Engineer: The target is an Acinetobacter plasmid stabilization system protein: MKVIFTKQAENDLEQIADFIALDNPIRALSFIKELEQKSLAIADMPKAFPIVSELPELNIRRRVYQNYSIFFCIEVEGIFIVRILNSTMNYTALFES

The starting binder is a nanobody: QVQLQESGGGSVQAGGSLTLSCAASGYTISQKVMGWFRQAPGKENEGVAAIAGPREIITYADSVKGRFTISRDNAKDTVYLRMNSLKPEDTAIYYCASLRRKHKHPNQIDYWGQGTQVTVSS

Co-folded model of the target and the binder:
């Protein structure tokens, strides 16, 4: 099963890297690689990760890694990584637009 | 298609010097994080040096501080790693790493090159 990063999720990764790189450029590169690897590994057991209960109609699931949440949905074409956000963010407002 | 091409690896005696180059094609590096990672046989991947953004924020691993220098040439989209006072423990495959803005292919978000071997003999 393929893992597909949306344009928004790619932008999220870049913003995370830019934020970390203000202090630690080595860690910015290594952490983005870790997030990528955790995102790709979702394909091993996609339904092991819970549906976001606040937005049940969207069928969006969440994998947590450190301070970040990887939001994805399961489609016929594959697994779409839709956003990657800090876990403390009020993310429901971002999906309600 | 974005590609990173490492070059400049090889064999050298301990105490010697090498300069690695990483040329980026299809990608402008001036606003991005660029770095070097290495993997020795039987060891985990280790960050060596990185340079970030227009402010040129630089970080080195403690094991290479004072010996290695990272720099970039934004006009050539190329990052360099000058390695002086090389030790046998510097022996590894060295990978250039970058963040790029966009993947053309959905399953390709890897921003790492193929690697170049550095071997330091005692």
């Amino acid at each position: 099963m393929k893992v597909i990063f949306t344009k928004q999720a790619e932008n999220d990764l870049e913003q995370i890297a830019d934020f970390i790189a203000l202090d630690n450029p080595i860690r910015a590169l290594s952490f983005i690689k870790e997030l990528e690897q955790k995102s790709l590994a979702i394909a091993d057991m996609p339904k092991a990760f819970p549906i976001v209960s606040e937005l049940p109609e969207l069928n969006i699931r969440r994998r947590v890694y450190q301070n970040y949440s990887i939001f994805f949905c399961i489609e016929v074409e594959g697994i779409f990584i839709v956003r990657i956000l800090n876990s403390t963010m009020n993310y429901t407002a971002l999906f309600e637009s | 298609q974005v590609q990173l091409q490492e070059s400049g690896g090889g064999s050298v005696q301990a105490g010697g010097s090498l300069t690695l180059s990483c040329a980026a094609s299809g990608y402008t590096i001036s606003q991005k994080v660029m770095g070097w990672f290495r993997q020795a046989p039987g060891k985990e991947n280790e960050g060596v040096a990185a340079i970030a953004g227009p402010r040129e924020i630089i970080t080195y691993a403690d094991s290479v501080k004072g010996r290695f220098t990272i720099s970039r040439d934004n006009a050539k989209d190329t990052v360099y790693l000058r390695m002086n006072s090389l030790k046998p423990e510097d022996t590894a495959i060295y990978y250039c790493a970058s963040l790029r803005r966009k993947h053309k292919h959905p399953n390709q978000i890897d921003y790492w090159g193929q690697g170049t071997q550095v071997t330091v003999s005692s």

Where do they meet?

Analyst: Mainly on the target's helices between Lys7 and Leu40, and on a strand carrying Phe5. The binder's CDR2 loop lies over target Pro25 and Ile26, while CDR3 reaches Phe5, Glu14, Leu29 and Lys33. Nanobody numbering here is sequential. All structures and binding outcomes are computed, not measured.

Engineer: The first step changes alanine 52, proline 54 and isoleucine 57 to glycine, all in CDR2. What happens?

Analyst: The predicted effect is negative. Binder Ala52 and Ile57 originally rest on target Pro25, with Ile57 also reaching Leu22, while Pro54 has no stable contact. The variant cannot be placed reliably. Glycines remove packing surface and loosen a loop, and either could matter.

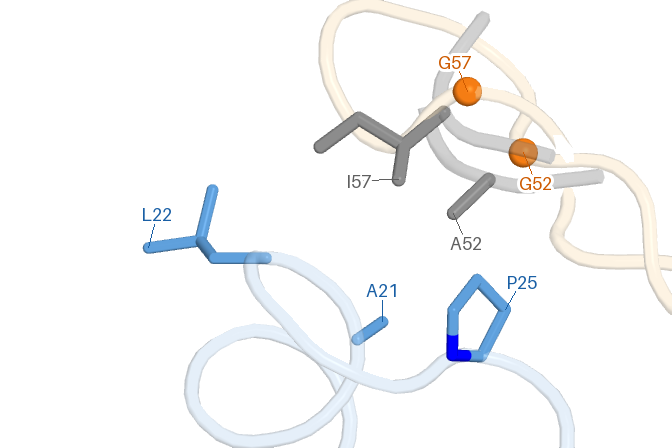
Isoleucine 57 and alanine 52 to glycine, with old side chains gray, new ones orange, and target Ala21, Leu22 and Pro25 blue. Only one of the repeated predictions is pictured each time, with dashes for its possible hydrogen bonds; the description keeps to bonds found in a majority of the models.

Engineer: What about alanine 50 to phenylalanine, also in CDR2?

Analyst: It is strongly disfavored by the calculation. The alanine's methyl group sits against target Pro25 and Ile26, and with phenylalanine no convincing complex emerges. There is probably no room for a ring.

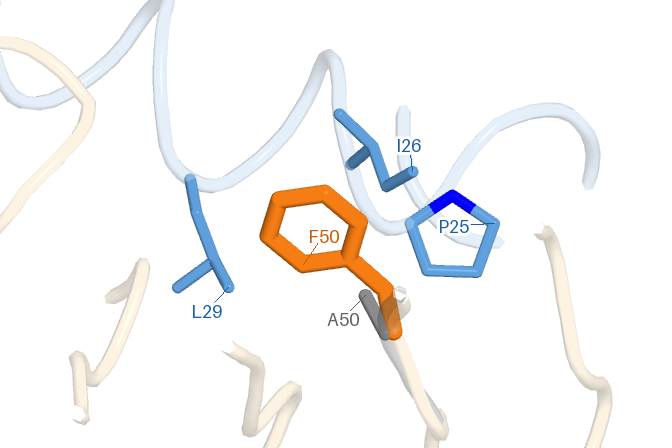
Alanine 50 to phenylalanine, overlaid on the earlier pose beside target Pro25, Ile26 and Leu29.

Engineer: And aspartate 110 to serine, in CDR3?

Analyst: That is predicted to be highly beneficial, and it becomes the parent, the design that further steps build on. The aspartate forms a salt bridge with target Lys33 but lies near Glu36, another negative charge. Serine gives up the bridge and hydrogen bonds to Glu36 through both side chain and backbone. Turning repulsion into hydrogen bonding is the likely gain. Binder Leu99 also picks up target Ala28, and binder Pro106 meets Thr6 and Lys7.

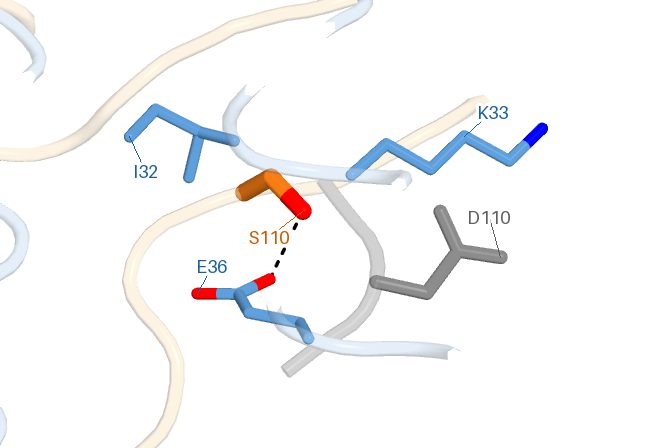
Aspartate 110 to serine near target Ile32, Lys33 and Glu36, with the old binder overlaid on the new pose.

Engineer: How does asparagine 107 to aspartate fare in the same loop?

Analyst: The variant is less likely to bind, by the model. Asparagine only grazes target Phe5 and Glu10, and aspartate holds no steady contact. Binder Pro106 also loses target Thr6, and binder Ile109 loses Glu10. The added negative charge may be repelled by Glu10.

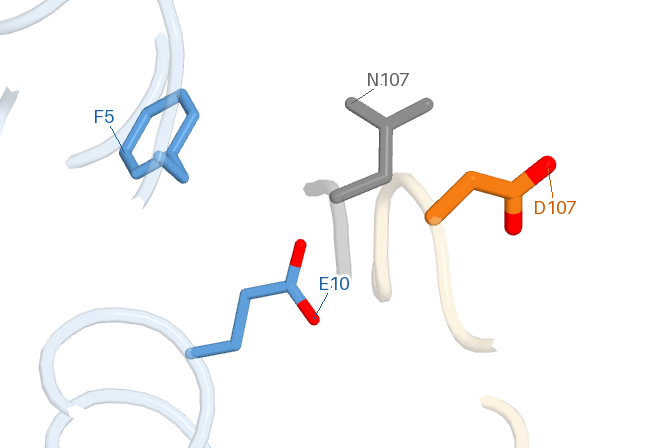
Asparagine 107 to aspartate, with target Phe5 and Glu10.

Engineer: Suppose CDR3 takes lysine 102 to alanine, histidine 105 to proline and glutamine 108 to leucine.

Analyst: The predicted effect is positive, and all three join Ser110 in the parent. Leu108 gives up glutamine's hydrogen bond to target Glu36, keeps the packing on Phe5 and Glu36, and adds Leu40, a suitable neighbor for a nonpolar side chain. Position 102 trades contacts with target Asn11 and Glu14 for a backbone hydrogen bond to Glu10. Position 105 has no lasting contact either way. Nearby, binder Pro106 leaves target Thr6, Lys7 and Glu10, and both it and Asn107 hydrogen bond to the backbone of Phe5, although binder Arg101 ends up near the like charge of Lys7. The loop seems to settle against the strand, but no single substitution can be credited.

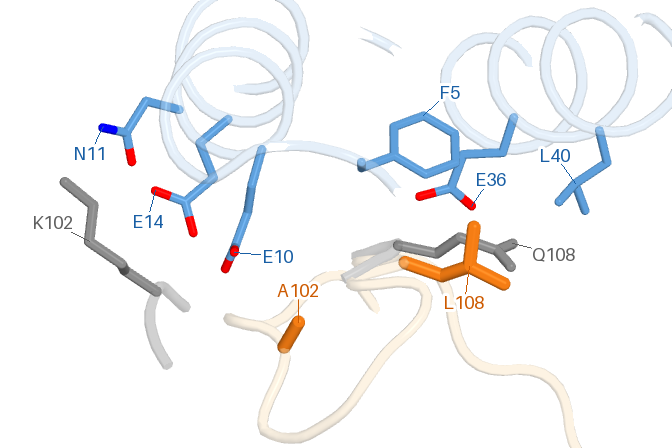
Glutamine 108 to leucine and lysine 102 to alanine, with target Phe5, Glu10, Asn11, Glu14, Glu36 and Leu40.

Engineer: Next come alanine 50 to valine and isoleucine 51 to valine in CDR2, with serine 98 to threonine in CDR3.

Analyst: Together they are predicted to be very damaging. Val50 still touches target Pro25 and Ile26, position 51 loses a faint contact with Pro25, and position 98 still skims Leu29. Binder Thr59 gains target Pro25, but Val33 and Ala52 lose it, and Ile57 loses Leu22. That suggests the surrounding surface fits less closely.

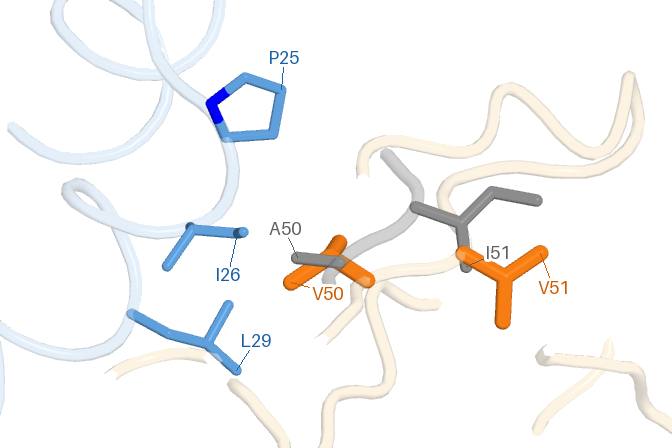
Alanine 50 and isoleucine 51 to valine, beside target Pro25, Ile26 and Leu29.

Engineer: What of isoleucine 57 to leucine, arginine 101 to histidine and leucine 108 to proline?

Analyst: The calculation strongly disfavors them. Position 57 keeps target Pro25 and swaps Leu22 for Asp23. His101 avoids the repulsion from target Lys7 and hydrogen bonds to Glu14, but Pro108 no longer reaches Leu40. The backbone bonds from binder Ala102 to Glu10 and Pro106 to Phe5 also vanish. Proline may distort CDR3, though its share is not isolated.

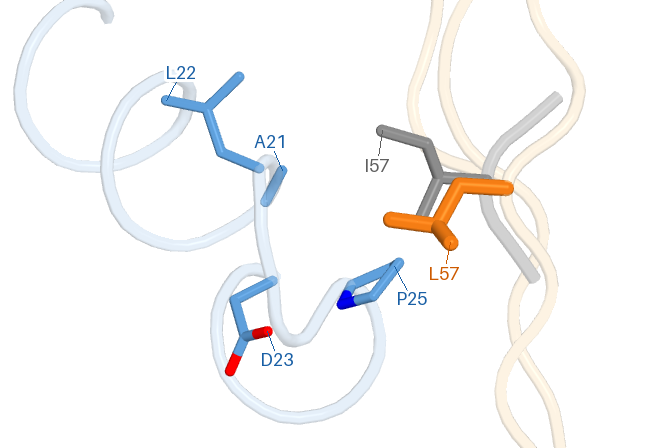
Isoleucine 57 to leucine, with target Ala21, Leu22, Asp23 and Pro25.

Engineer: In CDR1, what does lysine 32 to valine do?

Analyst: It is predicted to be deleterious. Lys32, paired with target Glu14 at the start, forms a salt bridge with Asp18 in the parent. Short, uncharged valine cannot replace it, which plausibly explains the loss. CDR3 changes too: Ala102 moves its backbone bond from target Glu10 to Glu14, and Pro106 loses its bond to Phe5.

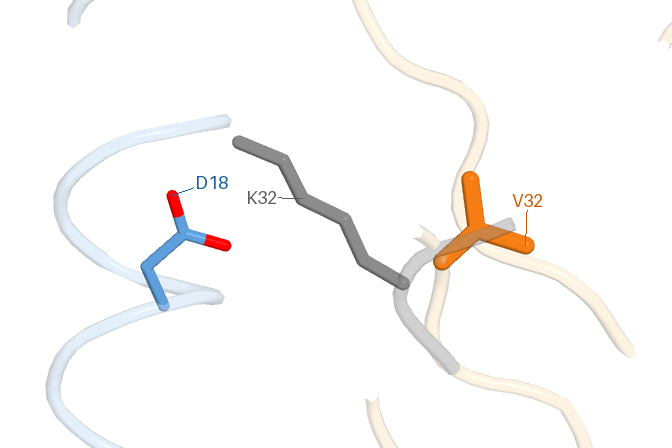
Lysine 32 to valine, with target Asp18.

Engineer: And glycine 35 to methionine in CDR1, with alanine 50 to glycine and asparagine 107 to arginine?

Analyst: By the model, that variant is far less likely to bind, and its position on the target is uncertain. In the parent, Gly35 brushes target Leu29, Ala50 meets Pro25 and Ile26, and Asn107 holds Phe5. Methionine might crowd Leu29 while glycine leaves a gap, but the effects cannot be separated.

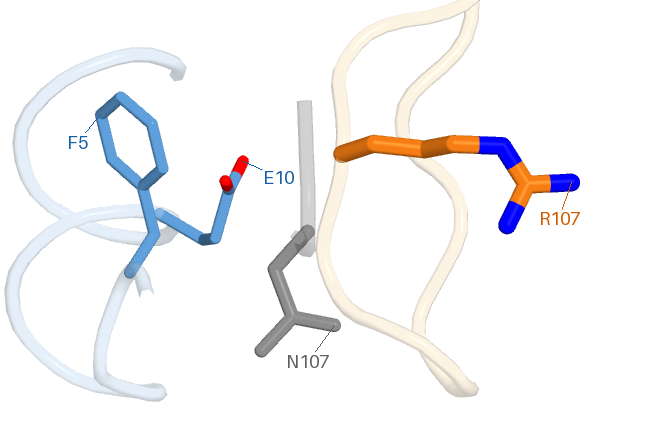
Asparagine 107 to arginine, with target Phe5 and Glu10.

Engineer: What if asparagine 107 to arginine comes with isoleucine 51 to leucine and isoleucine 57 to proline?

Analyst: The combination is predicted to be neutral, so the parent stays. Arg107 loses the hydrogen bond to target Phe5, but lies against Phe5, Lys7 and Glu10 and forms a salt bridge with Glu10. Pro57 keeps target Leu22 and Pro25 and adds Asp23, while position 51 still grazes Pro25. Binder Ala52 loses Pro25 and Leu108 loses Leu40, so gains and losses may cancel. Arginine alone is therefore unlikely to explain the previous step.

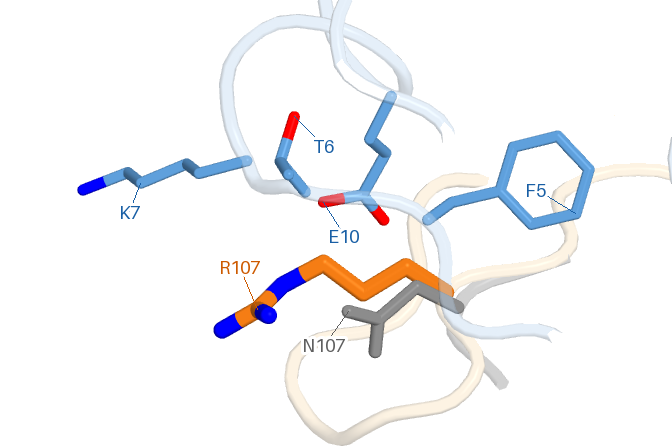
Asparagine 107 to arginine, among target Phe5, Thr6, Lys7 and Glu10.

Engineer: Take alanine 50 to tryptophan, arginine 101 to tyrosine and leucine 108 to lysine.

Analyst: The predicted effect is strongly negative, with no dependable structure to inspect. Tryptophan probably overfills alanine's place against target Pro25 and Ile26, as phenylalanine seems to. Lysine would also put a charge where leucine meets target Phe5 and Leu40. The effect of replacing Arg101, near target Lys7, is unclear.

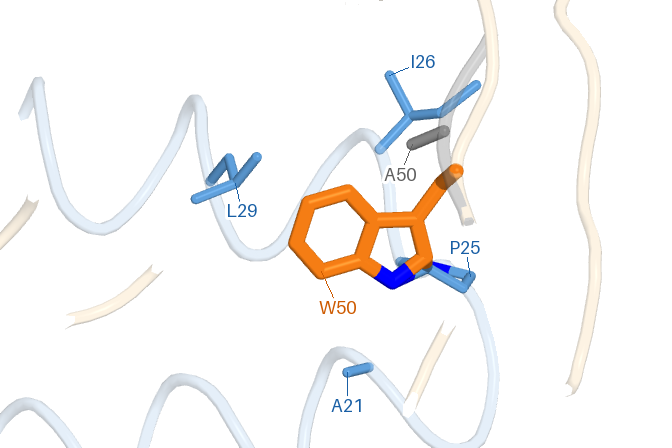
Alanine 50 to tryptophan, with target Ala21, Pro25, Ile26 and Leu29.

Engineer: How about threonine 59 to arginine, in CDR2?

Analyst: It is predicted to be tolerated, with no real gain, and is not kept. Threonine touches target Ile26, and arginine extends that to Asn24 and Pro25. There appears to be room here, but the charge finds no salt-bridge partner.

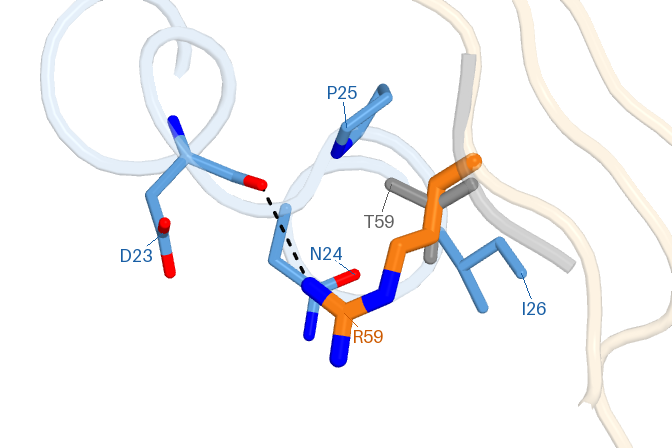
Threonine 59 to arginine, beside target Asp23, Asn24, Pro25 and Ile26.

Engineer: And serine 110 to threonine?

Analyst: This substitution is disfavored by the calculation. Threonine keeps serine's hydrogen bonds to target Glu36 and adds packing against Ile32, Lys33 and Glu36, so the contacts do not explain the result.

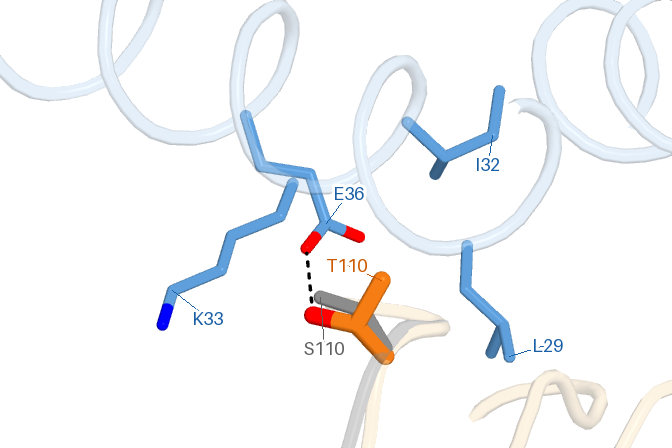
Serine 110 to threonine, with target Leu29, Ile32, Lys33 and Glu36.

Engineer: What follows from glycine 35 to tyrosine, alanine 52 to isoleucine and, in CDR3, alanine 97 to proline?

Analyst: They are predicted to be severely deleterious, and no clear binding arrangement remains. In the parent, Ala97 rests on target Leu29, Gly35 just reaches it, and Ala52 meets Pro25. Larger residues may hold the surfaces apart, and proline could also disturb the backbone.

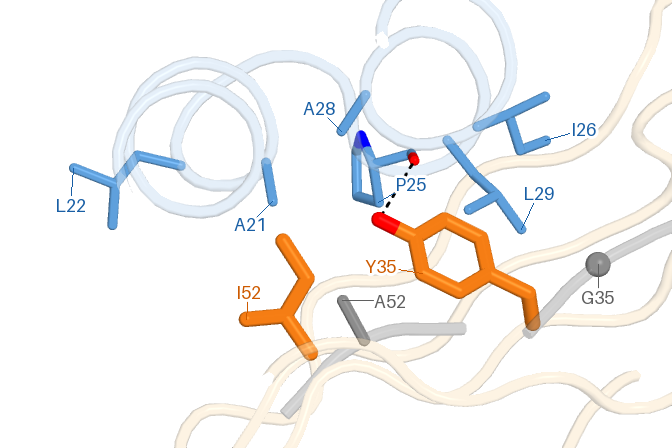
Glycine 35 to tyrosine and alanine 52 to isoleucine, with target Leu22, Pro25, Ile26 and Leu29.

Engineer: Consider arginine 101 to glutamine, alanine 102 to phenylalanine and isoleucine 109 to proline.

Analyst: The model makes this variant much less likely to bind. Ile109 lies against target Glu10, Leu13, Glu14 and Ile32, and its backbone hydrogen bonds to Glu36. Proline, which lacks a backbone NH, merely touches Glu36. Phe102 trades the backbone bond to target Glu10 for packing on Phe5, Glu10, Leu13 and Glu36, and Gln101 makes no stable contact. Binder Pro106 and Asn107 lose their bonds to Phe5, so the new ring apparently cannot make up for a disrupted loop.

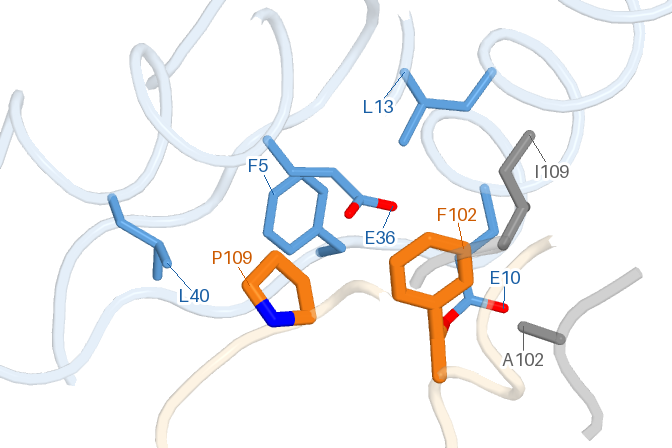
Isoleucine 109 to proline and alanine 102 to phenylalanine near target Phe5, Glu10, Leu13, Glu36 and Leu40, with the old binder overlaid on the new pose.

Engineer: What does alanine 50 to valine do alone?

Analyst: Its predicted effect is strongly negative. Valine keeps target Pro25 and Ile26, but binder Val33 and Ala52 again lose Pro25, and Ile57 loses Leu22. This substitution is thus enough to reproduce those losses from the earlier triple change. Even a small branched side chain seems to prop its neighbors off the target.

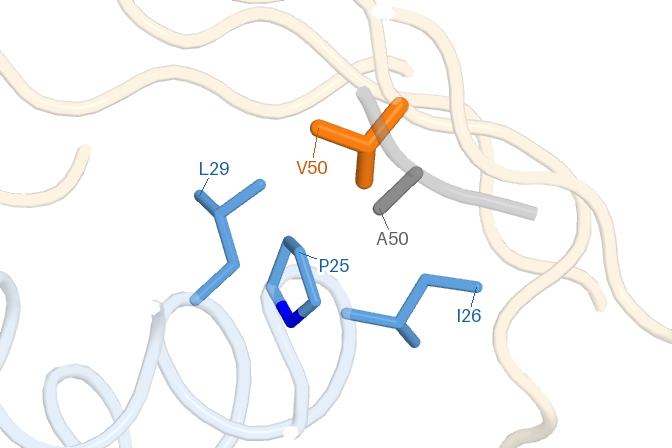
Alanine 50 to valine, with target Pro25, Ile26 and Leu29.

Engineer: Which design comes out best overall?

Analyst: The one carrying aspartate 110 to serine, lysine 102 to alanine, histidine 105 to proline and glutamine 108 to leucine. The calculation strongly favors it over the start, and its predicted interface is confident. Its sequence is: QVQLQESGGGSVQAGGSLTLSCAASGYTISQKVMGWFRQAPGKENEGVAAIAGPREIITYADSVKGRFTISRDNAKDTVYLRMNSLKPEDTAIYYCASLRRAHKPPNLISYWGQGTQVTVSS

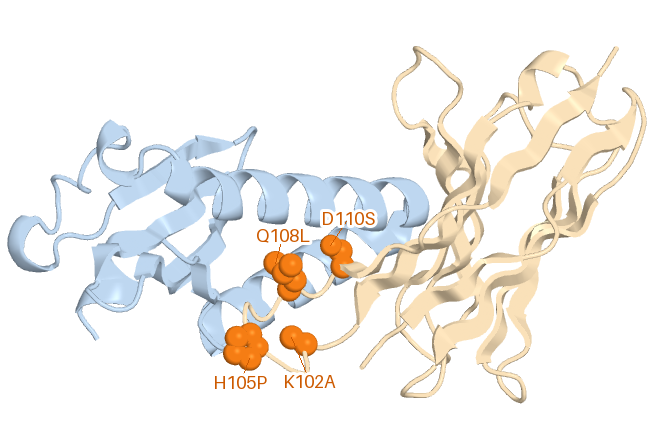
The final complex, with the target pale blue, the binder pale orange and side chains that differ from the start as orange spheres.

Engineer: So what does this target want from a binder?

Analyst: The predictions favor a close nonpolar fit over target Pro25, Ile26 and Leu29, supplied by binder Val33, Phe37, Ala50, Ala52, Ile57, Ala97 and Leu99. Alanine is preferred at 50, where even valine is heavily penalized. Small residues at 35, 52 and 97 also look safer, though that evidence comes from combined substitutions. Position 59 has room for arginine.

In CDR3, they favor serine at 110 bonding to target Glu36, nonpolar Leu108 and Ile109, and hydrogen bonds to the backbone of target Phe5. In CDR1, they prefer lysine at 32, facing target Asp18. They argue against aspartate at 107 or 110 beside the target's glutamates, threonine at 110, and combinations that add several glycines to CDR2 or put proline at 108 or 109.